Interviewer: The target is a DUF2442 domain-containing protein from Bacteroidales: MTEDIDLICVTGVEYVKGYTMRLEFSNGKVKLVNFLPLLKGKLFEPLKDLRNFVQFGLTHWALEWYNGADFAPDYLYRNGVEA

The starting binder is a nanobody: QVQLVESGGGLVQPGGSLRLSCAASGFSLSDYSFKAVGWFRQAPGQGLEAVAAISVRSGNTYYADSVKGRFTISRDNSKNTLYLQMNSLRAEDTAVYYCAARERRSDPRRSGPFYWGQGTLVTVSS

The predicted pose of the binder on its target:
């Protein structure tokens, strides 16, 4: 099984609560990610409003929001905890 | 300017072989400004599935479980071409196959865009 982080994709996403989502990755791992400490900078600041935060989608196997904010799958993989 | 052009698709009997090619232009397949290059497929009525990929930096490969041992991804940097050798083909391998490249952003938090080829149809039928 390859562990090359550059090949990893997000293959599933489920909202859990607050700023936490359950993410499935292409290597079979499932992780919980708390996004609150990751929502830094002008592009991400609107997502601190939970009404905006929950309006996400999975685009090209990456998590993306209405305003163009996105997260790299490998970044989320490193910042998640095993579920 | 980044372009990917697939070729090599066609009709083949179960158990047969095909080799797909993807000619890249506007970037090098060894360019670290890209994370990965690979092949995806979409069968009629199904979603897009990652088939095989190569990490640009490491050369490590990924294969979907459904194709392991049958398909081989490779790149020829001198020809700037990505290949997918498909052996022991099955009816369930029937799909449009796409070459794709994922760009690396300077902000490691952000995802890079995907660049896609036009697709090439592979039909496996008895």
């Amino acid at each position: 099984m390859t562990e090359d982080i550059d090949l990893i994709c997000v293959t599933g996403v489920e909202y859990v609560k607050g700023y936490t989502m359950r993410l499935e990755f292409s290597n079979g791992k499932v992780k919980l990610v708390n996004f609150l400490p990751l929502l830094k900078g002008k592009l991400f600041e609107p997502l601190k409003d939970l009404r905006n935060f929950v309006q996400f989608g999975l685009t090209h196997w990456a998590l993306e929001w209405y305003n163009g904010a996105d997260f790299a799958p490998d970044y989320l993989y490193r910042n998640g905890v095993e579920a | 300017q980044v372009q990917l052009v697939e070729s090599g698709g066609g009709l083949v009997q179960p158990g047969g072989s095909l080799r797909l090619s993807c000619a890249a232009s506007g970037f090098s397949l060894s360019d670290y400004s890209f994370k990965a290059v690979g092949w995806f497929r979409q069968a009629p009525g199904q979603g897009l599935e990652a088939v095989a990929a190569i990490s640009v930096r490491s050369g490590n490969t990924y294969y979907a479980d459904s194709v392991k041992g049958r398909f081989t991804i490779s790149r020829d940097n001198s020809k700037n071409t990505l290949y997918l050798q498909m052996n022991s083909l099955r009816a369930e391998d029937t799909a449009v196959y796409y070459c794709a490249a994922r760009e690396r952003r300077s902000d490691p938090r952000r995802s890079g865009p995907f660049y896609w080829g036009q697709g090439t149809l592979v039909t496996v039928s008895s």

Where do they meet?

Designer: Nothing here has been made or tested, so structures and outcomes alike are predictions. Numbering runs sequentially along each chain, with no antibody scheme. The binder's CDR2 meets a target loop carrying D4, D6 and L7. CDR3 reaches a hydrophobic patch of target L43, F44, F71 and Y75, beside the acidic D70. CDR1 approaches target D6 and D74, and the framework rests against target H60 and W61.

Interviewer: What does I54->R/P108->A do, in the binder's CDR2 and CDR3?

Designer: Predicted binding is about the same. Either residue at 54 only grazes target L7. A108, like the proline, brushes target A72 and Y75, and it adds a faint contact with R78. The starting design remains the parent sequence, the one each variant is built on and compared with.

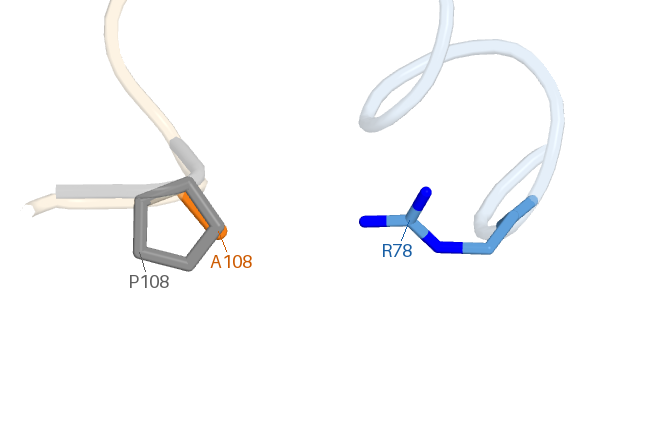
P108->A near target R78, with the old side chain gray, the new one orange and the target blue. Each close-up shows one of several predicted models, with close polar atoms joined by dashes; the text goes by what most predictions agree on, which may be fewer bonds.

Interviewer: And V37->M/A53->K/N60->G/F114->L, across all three CDRs?

Designer: It comes out ahead in the prediction and becomes the parent sequence. K53 hydrogen-bonds to the backbone of target L7, which alanine hardly reaches. G60 gives up a hydrogen bond to target D4, and M37 has no lasting contact. Position 114 shifts from target H60 to W61, which binder R102 and S111 now also engage, while binder W116 leaves H60. This variant alone cannot say which swap helps.

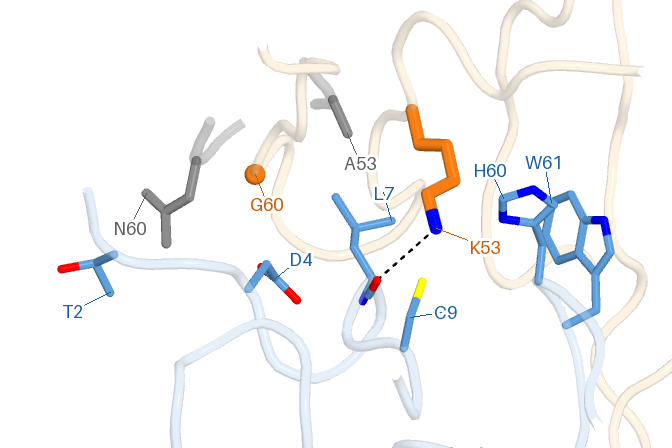
A53->K/N60->G with target D4, L7, C9, H60 and W61.

Interviewer: What about R105->P in CDR3?

Designer: Computed binding goes up, and the swap is kept. The contacts don't explain it: neither residue steadily touches the target, and binder K35 loses its packing against target D6. Proline restricts the backbone, so it may steady CDR3 in a useful shape.

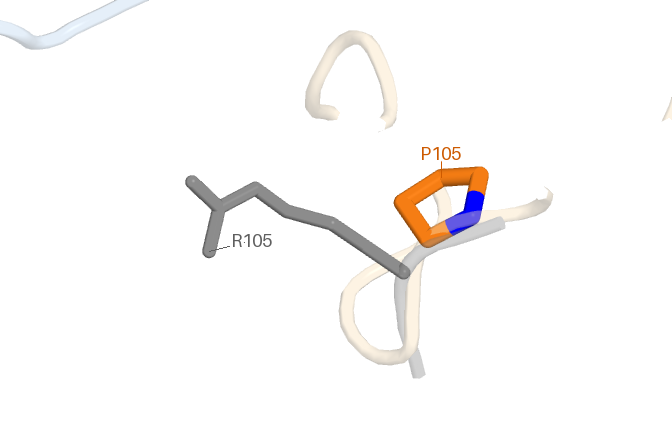
R105->P, with no target residue close enough to draw.

Interviewer: How does A36->G/E103->R fare, in CDR1 and CDR3?

Designer: Predicted binding is stronger, so both swaps join the parent sequence. Position 36 still skims target L7, and 103 has no steady contact before or after. Elsewhere, binder R57 gains a salt bridge to target D4, binder S58 settles against that aspartate, and binder W116 meets target W61. Glycine may let the loops adjust, or the added positive charge may suit this acidic site.

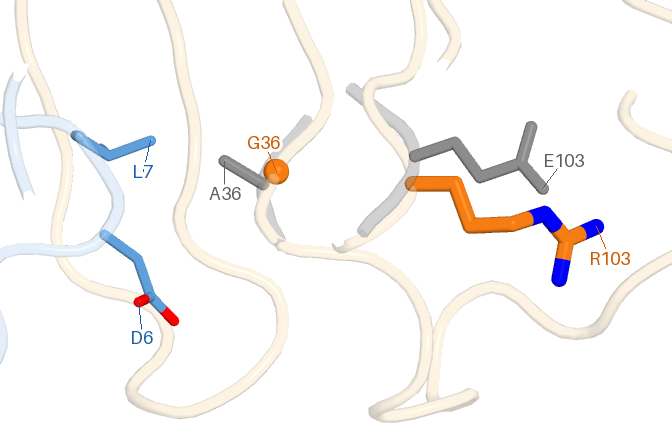
A36->G/E103->R with target D6 and L7.

Interviewer: Take K35->T/S58->G/R110->F/S111->R, spanning the three CDRs.

Designer: It comes out far behind in the prediction and is set aside. T35 loses the salt bridge to target D74, and G58 the hydrogen bond to target D4. F110 keeps contact with target F44 but lacks arginine's packing against L43, hydrogen bond to the G68 backbone and salt bridge to D70. Binder R111 forms its own bridge to D70, where serine has a hydrogen bond, apparently without making up for the losses.

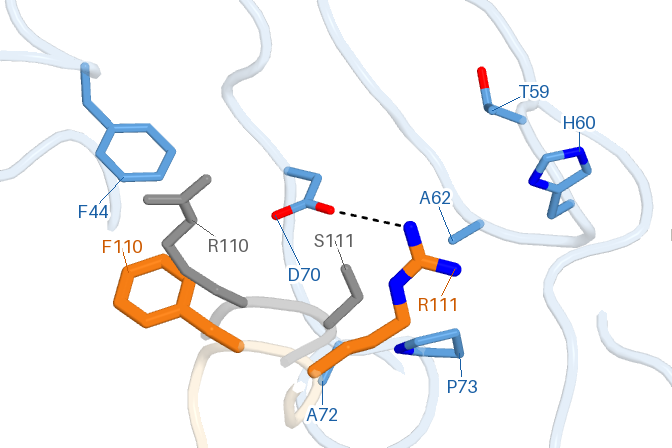
R110->F/S111->R with target F44, A62, D70, A72 and P73.

Interviewer: And R109->M in CDR3?

Designer: Computed binding goes down sharply, so R109 stays. The arginine lies against target F44, F71 and Y75 and hydrogen-bonds to the backbone of L38 and K40. Methionine keeps some packing and the main-chain bond to target A72, but its side chain cannot donate hydrogen bonds. That suggests hydrophobic contact alone is insufficient here.

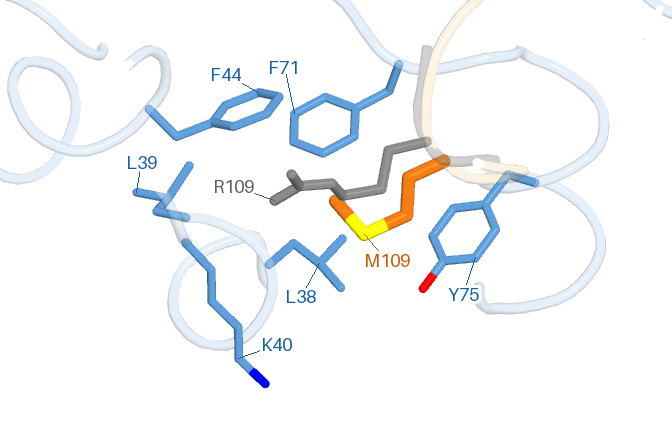
R109->M among target L38, K40, F44, F71 and Y75.

Interviewer: What happens with K53->A/R109->Y, in CDR2 and CDR3?

Designer: Predicted binding is far weaker, and neither swap is kept. No reliable placement emerges, so the new contacts are unknown. Alanine cannot supply lysine's bond to target L7, and a rigid tyrosine ring may fit poorly where arginine reaches toward target L38 and K40.

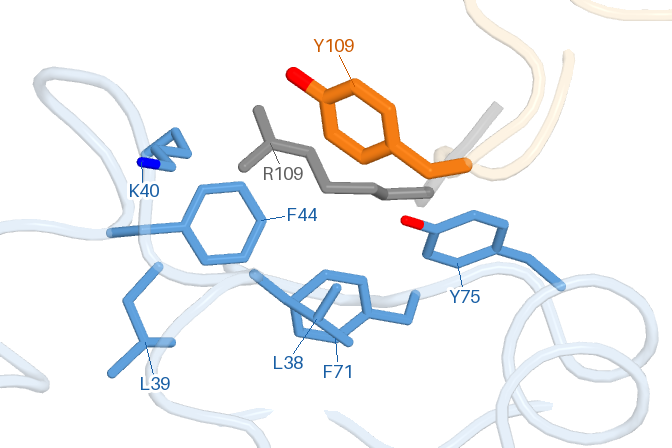
R109->Y with target L38, K40, F44, F71 and Y75.

Interviewer: How about R57->E in CDR2?

Designer: This variant falls behind in the prediction, leaving R57 in place. Arginine forms salt bridges with target D4 and D6, whereas glutamate puts a negative charge near D6 and probably repels it. Binder S55 also moves its hydrogen bond from target D4 to D6.

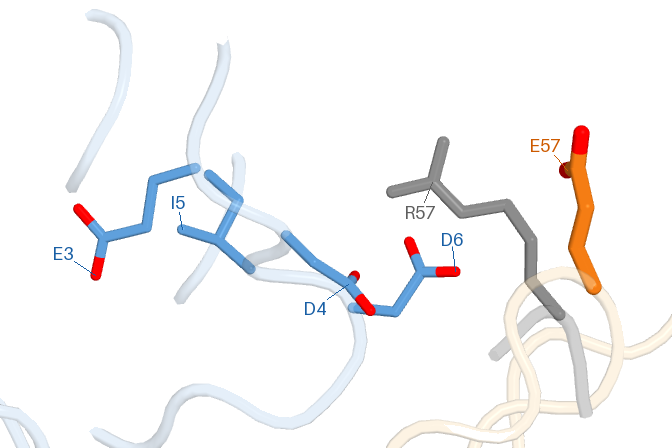
R57->E beside target E3, D4, I5 and D6.

Interviewer: And S30->G/K35->Y/P105->R/R109->Y, in CDR1 and CDR3?

Designer: There is a large drop in computed binding, so the parent sequence stands. The complex is too uncertain for its contacts to be read. S30 and P105 have no steady contacts to lose, but the variant undoes the helpful proline, removes the charge facing target D74 and replaces the arginine bonded to target L38 and K40. Any of these could contribute.

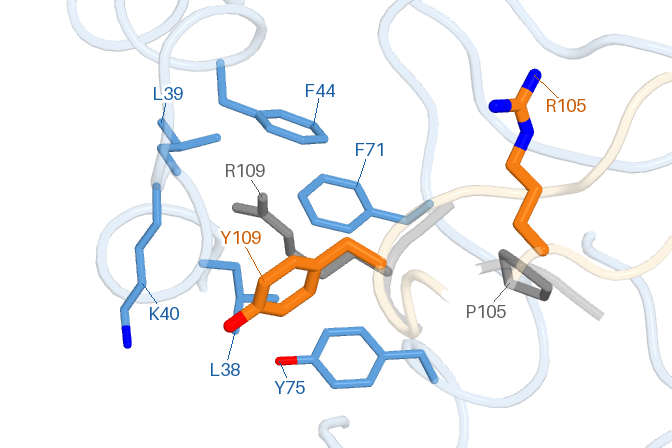
P105->R/R109->Y with target L38, K40, F44, F71 and Y75.

Interviewer: What does I54->Y do in CDR2?

Designer: Predicted binding is weaker, and I54 stays. Both residues only brush target L7, so the contacts offer no explanation. Since arginine is tolerated here alongside P108->A, the trouble may lie in how the ring fits within the binder.

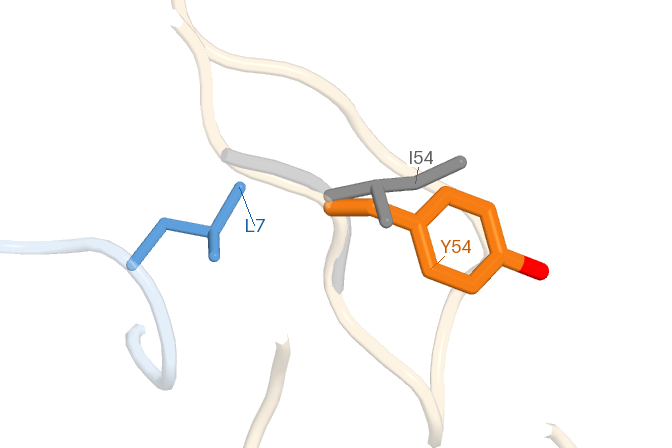
I54->Y near target L7.

Interviewer: And K53->A by itself?

Designer: Computed binding goes down, so the lysine is retained. Alanine still touches target L7 but loses the hydrogen bond to its backbone, and binder R102, L114 and W116 all come away from target W61. K53 may therefore help seat the neighbouring surface too.

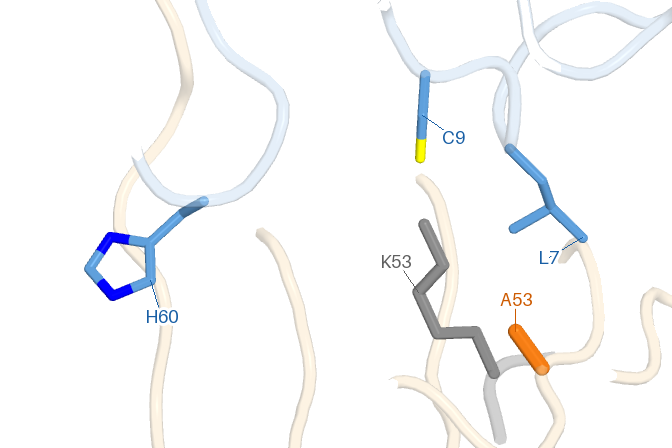
K53->A with target L7, C9 and H60.

Interviewer: What about M37->V/K53->A, which adds a CDR1 swap?

Designer: It also comes out behind in the prediction and is dropped. The bond to target L7 disappears again, and neither residue at 37 holds a target contact. The result resembles K53->A alone, leaving no clear role for M37.

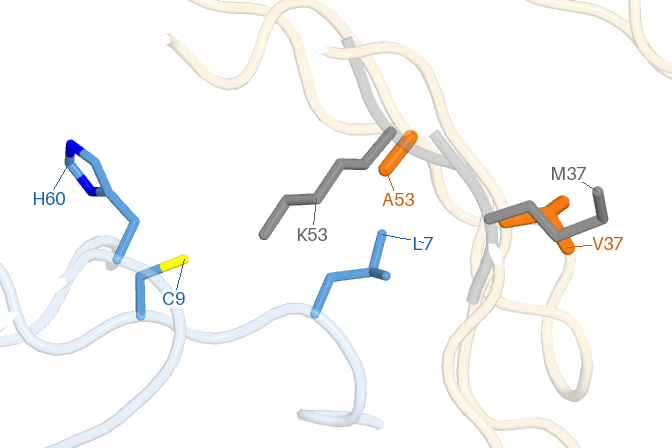
M37->V/K53->A with target L7, C9 and H60.

Interviewer: Take S58->R/T61->I/R110->K/S111->T, in CDR2 and CDR3.

Designer: Predicted binding is much weaker, and none of it carries forward. K110 is still positive and still meets target F44, yet it loses the contacts with L43, G68 and D70. R58 lacks serine's hydrogen bond to target D4, and binder R57 loses its salt bridges. T111 keeps a hydrogen bond to target D70 and adds packing, while binder position 61 stays peripheral. With both loops disturbed, no single swap takes the blame.

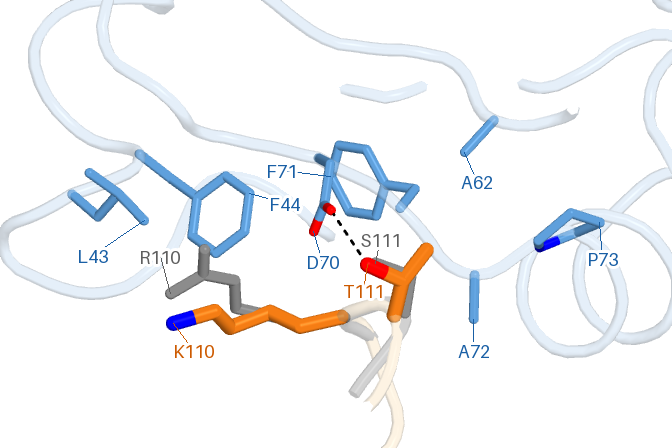
R110->K/S111->T with target L43, F44, D70 and A72.

Interviewer: And R110->G in CDR3?

Designer: Computed binding falls steeply, so R110 stays. Glycine only skims target D70 and A72, with no side chain to cover L43 and F44, bond to G68 or pair with D70's charge. Arginine appears to suit this border between hydrophobic and acidic surface, though glycine's flexibility may add to the cost.

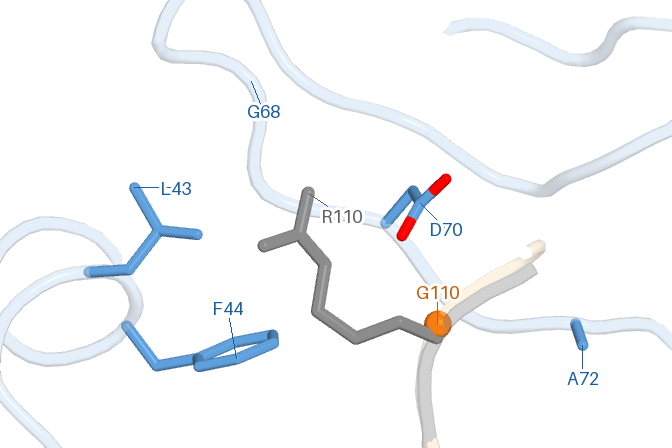
R110->G with target L43, F44, G68, D70 and A72.

Interviewer: How does R57->K/S58->K/T61->F/R109->K fare, in CDR2 and CDR3?

Designer: It lands far behind in the prediction and is discarded. K109 reproduces arginine's contacts, and F61, like threonine, scarcely meets target L7. However, K57 loses the salt bridges to target D4 and D6, and K58 the hydrogen bond to D4. That points toward CDR2, despite a new backbone bond from binder G60 to D4, but it doesn't prove K109 harmless.

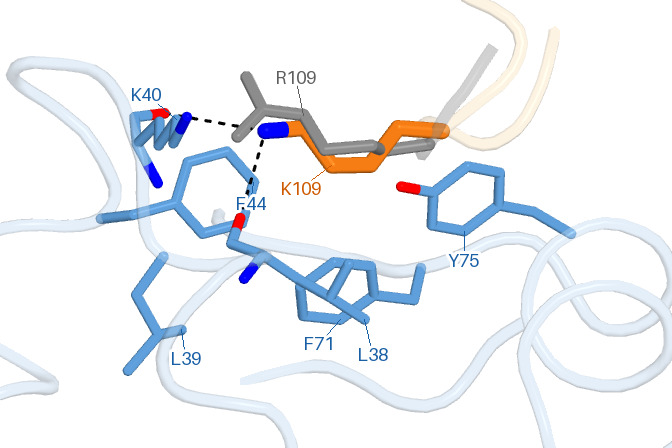
R109->K among target L38, K40, F44, F71 and Y75.

Interviewer: What about K35->S/G60->N, in CDR1 and CDR2?

Designer: Predicted binding weakens greatly, so the parent sequence is unchanged. S35 still touches target D6 but cannot form the salt bridge to D74. N60 regains its hydrogen bond to target D4, while binder R57 loses its bridge to that residue. The missing charge pairs plausibly outweigh the added bond.

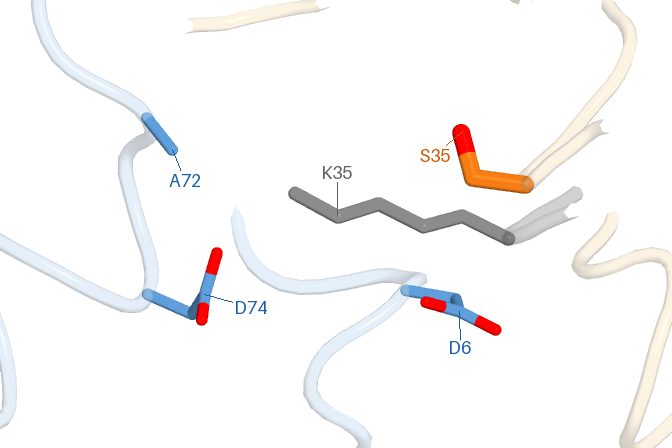
K35->S with target D6, A72 and D74.

Interviewer: And I54->Y/R110->A, in CDR2 and CDR3?

Designer: Computed binding goes down a long way, and neither swap is adopted. There is no dependable bound arrangement to inspect. I54->Y is unfavorable alone, and alanine is presumably too short to replace arginine against target L43, F44 and D70.

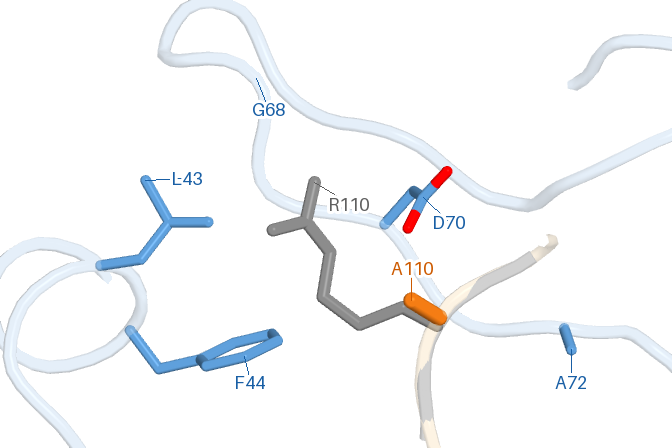
R110->A with target L43, F44, G68, D70 and A72.

Interviewer: Take F34->W/G36->A/K53->A/G60->N, in CDR1 and CDR2.

Designer: The prediction puts it far behind, and it is set aside. Position 34 still has no steady contact, and A36 and N60 touch the target only lightly. A53 loses the bond to target L7, binder R57 its salt bridges, and binder R102 its contact with target W61. The drop exceeds that of K53->A alone, so the other swaps probably add to it.

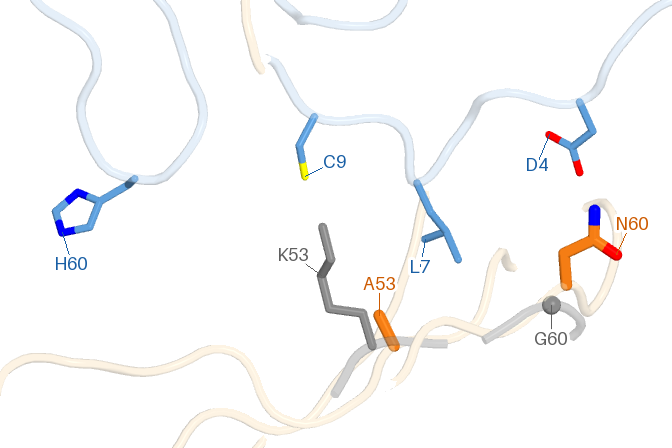
K53->A/G60->N with target D4, L7, C9 and H60.

Interviewer: What does S58->T do in CDR2?

Designer: Predicted binding is weaker, so serine stays. Both residues hydrogen-bond to target D4 and rest against it, so the contacts leave this unexplained. Threonine's extra methyl group may crowd the loop.

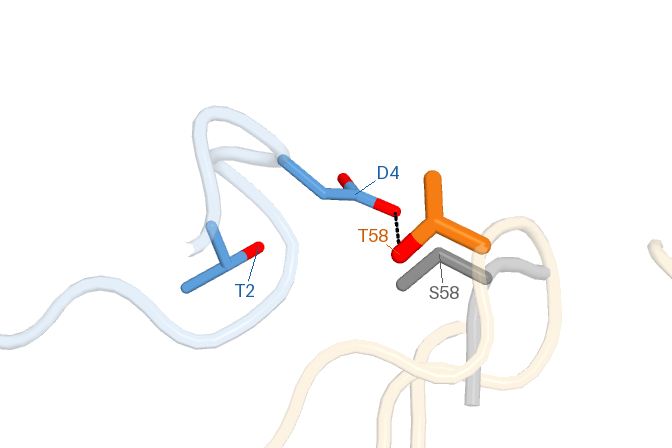
S58->T beside target T2 and D4.

Interviewer: Which design is best overall?

Designer: The one carrying A36->G/V37->M/A53->K/N60->G/E103->R/R105->P/F114->L. Its predicted binding is far stronger than the starting design's, with moderate confidence in the modelled interface. Its sequence is: QVQLVESGGGLVQPGGSLRLSCAASGFSLSDYSFKGMGWFRQAPGQGLEAVAKISVRSGGTYYADSVKGRFTISRDNSKNTLYLQMNSLRAEDTAVYYCAARRRPSDPRRSGPLYWGQGTLVTVSS

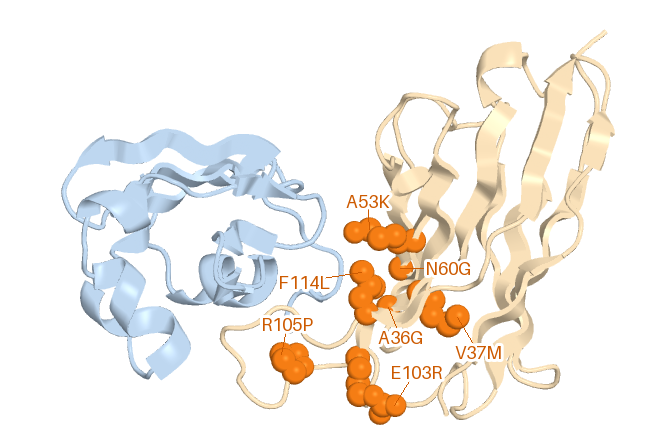
The final complex, with the target pale blue, the binder pale orange and side chains that differ from the start as orange spheres.

Interviewer: So what does this target want from a binder?

Designer: The predictions favor long, positive side chains that both pack and donate hydrogen bonds, most clearly at binder 109 and 110. R109 crosses the target's aromatic patch to reach the backbone of L38 and K40, and R110 covers target L43 and F44 while pairing with D70.

Around the target's acidic loop, they favor binder R57 for charge, a small hydroxyl side chain at 58, and K53 to reach the backbone of target L7. Binder K35 pairs with target D74, though its value is inferred only from combined swaps. Binder S55, R104 and S111 add polar contacts, and binder F40, R102, L114 and W116 surround target W61. Proline at binder 105 helps computed binding without a steady contact.

The predictions argue against a negative charge at binder 57, tyrosine at 54, threonine at 58, trimming K53 to alanine, and uncharged replacements for R109 or R110.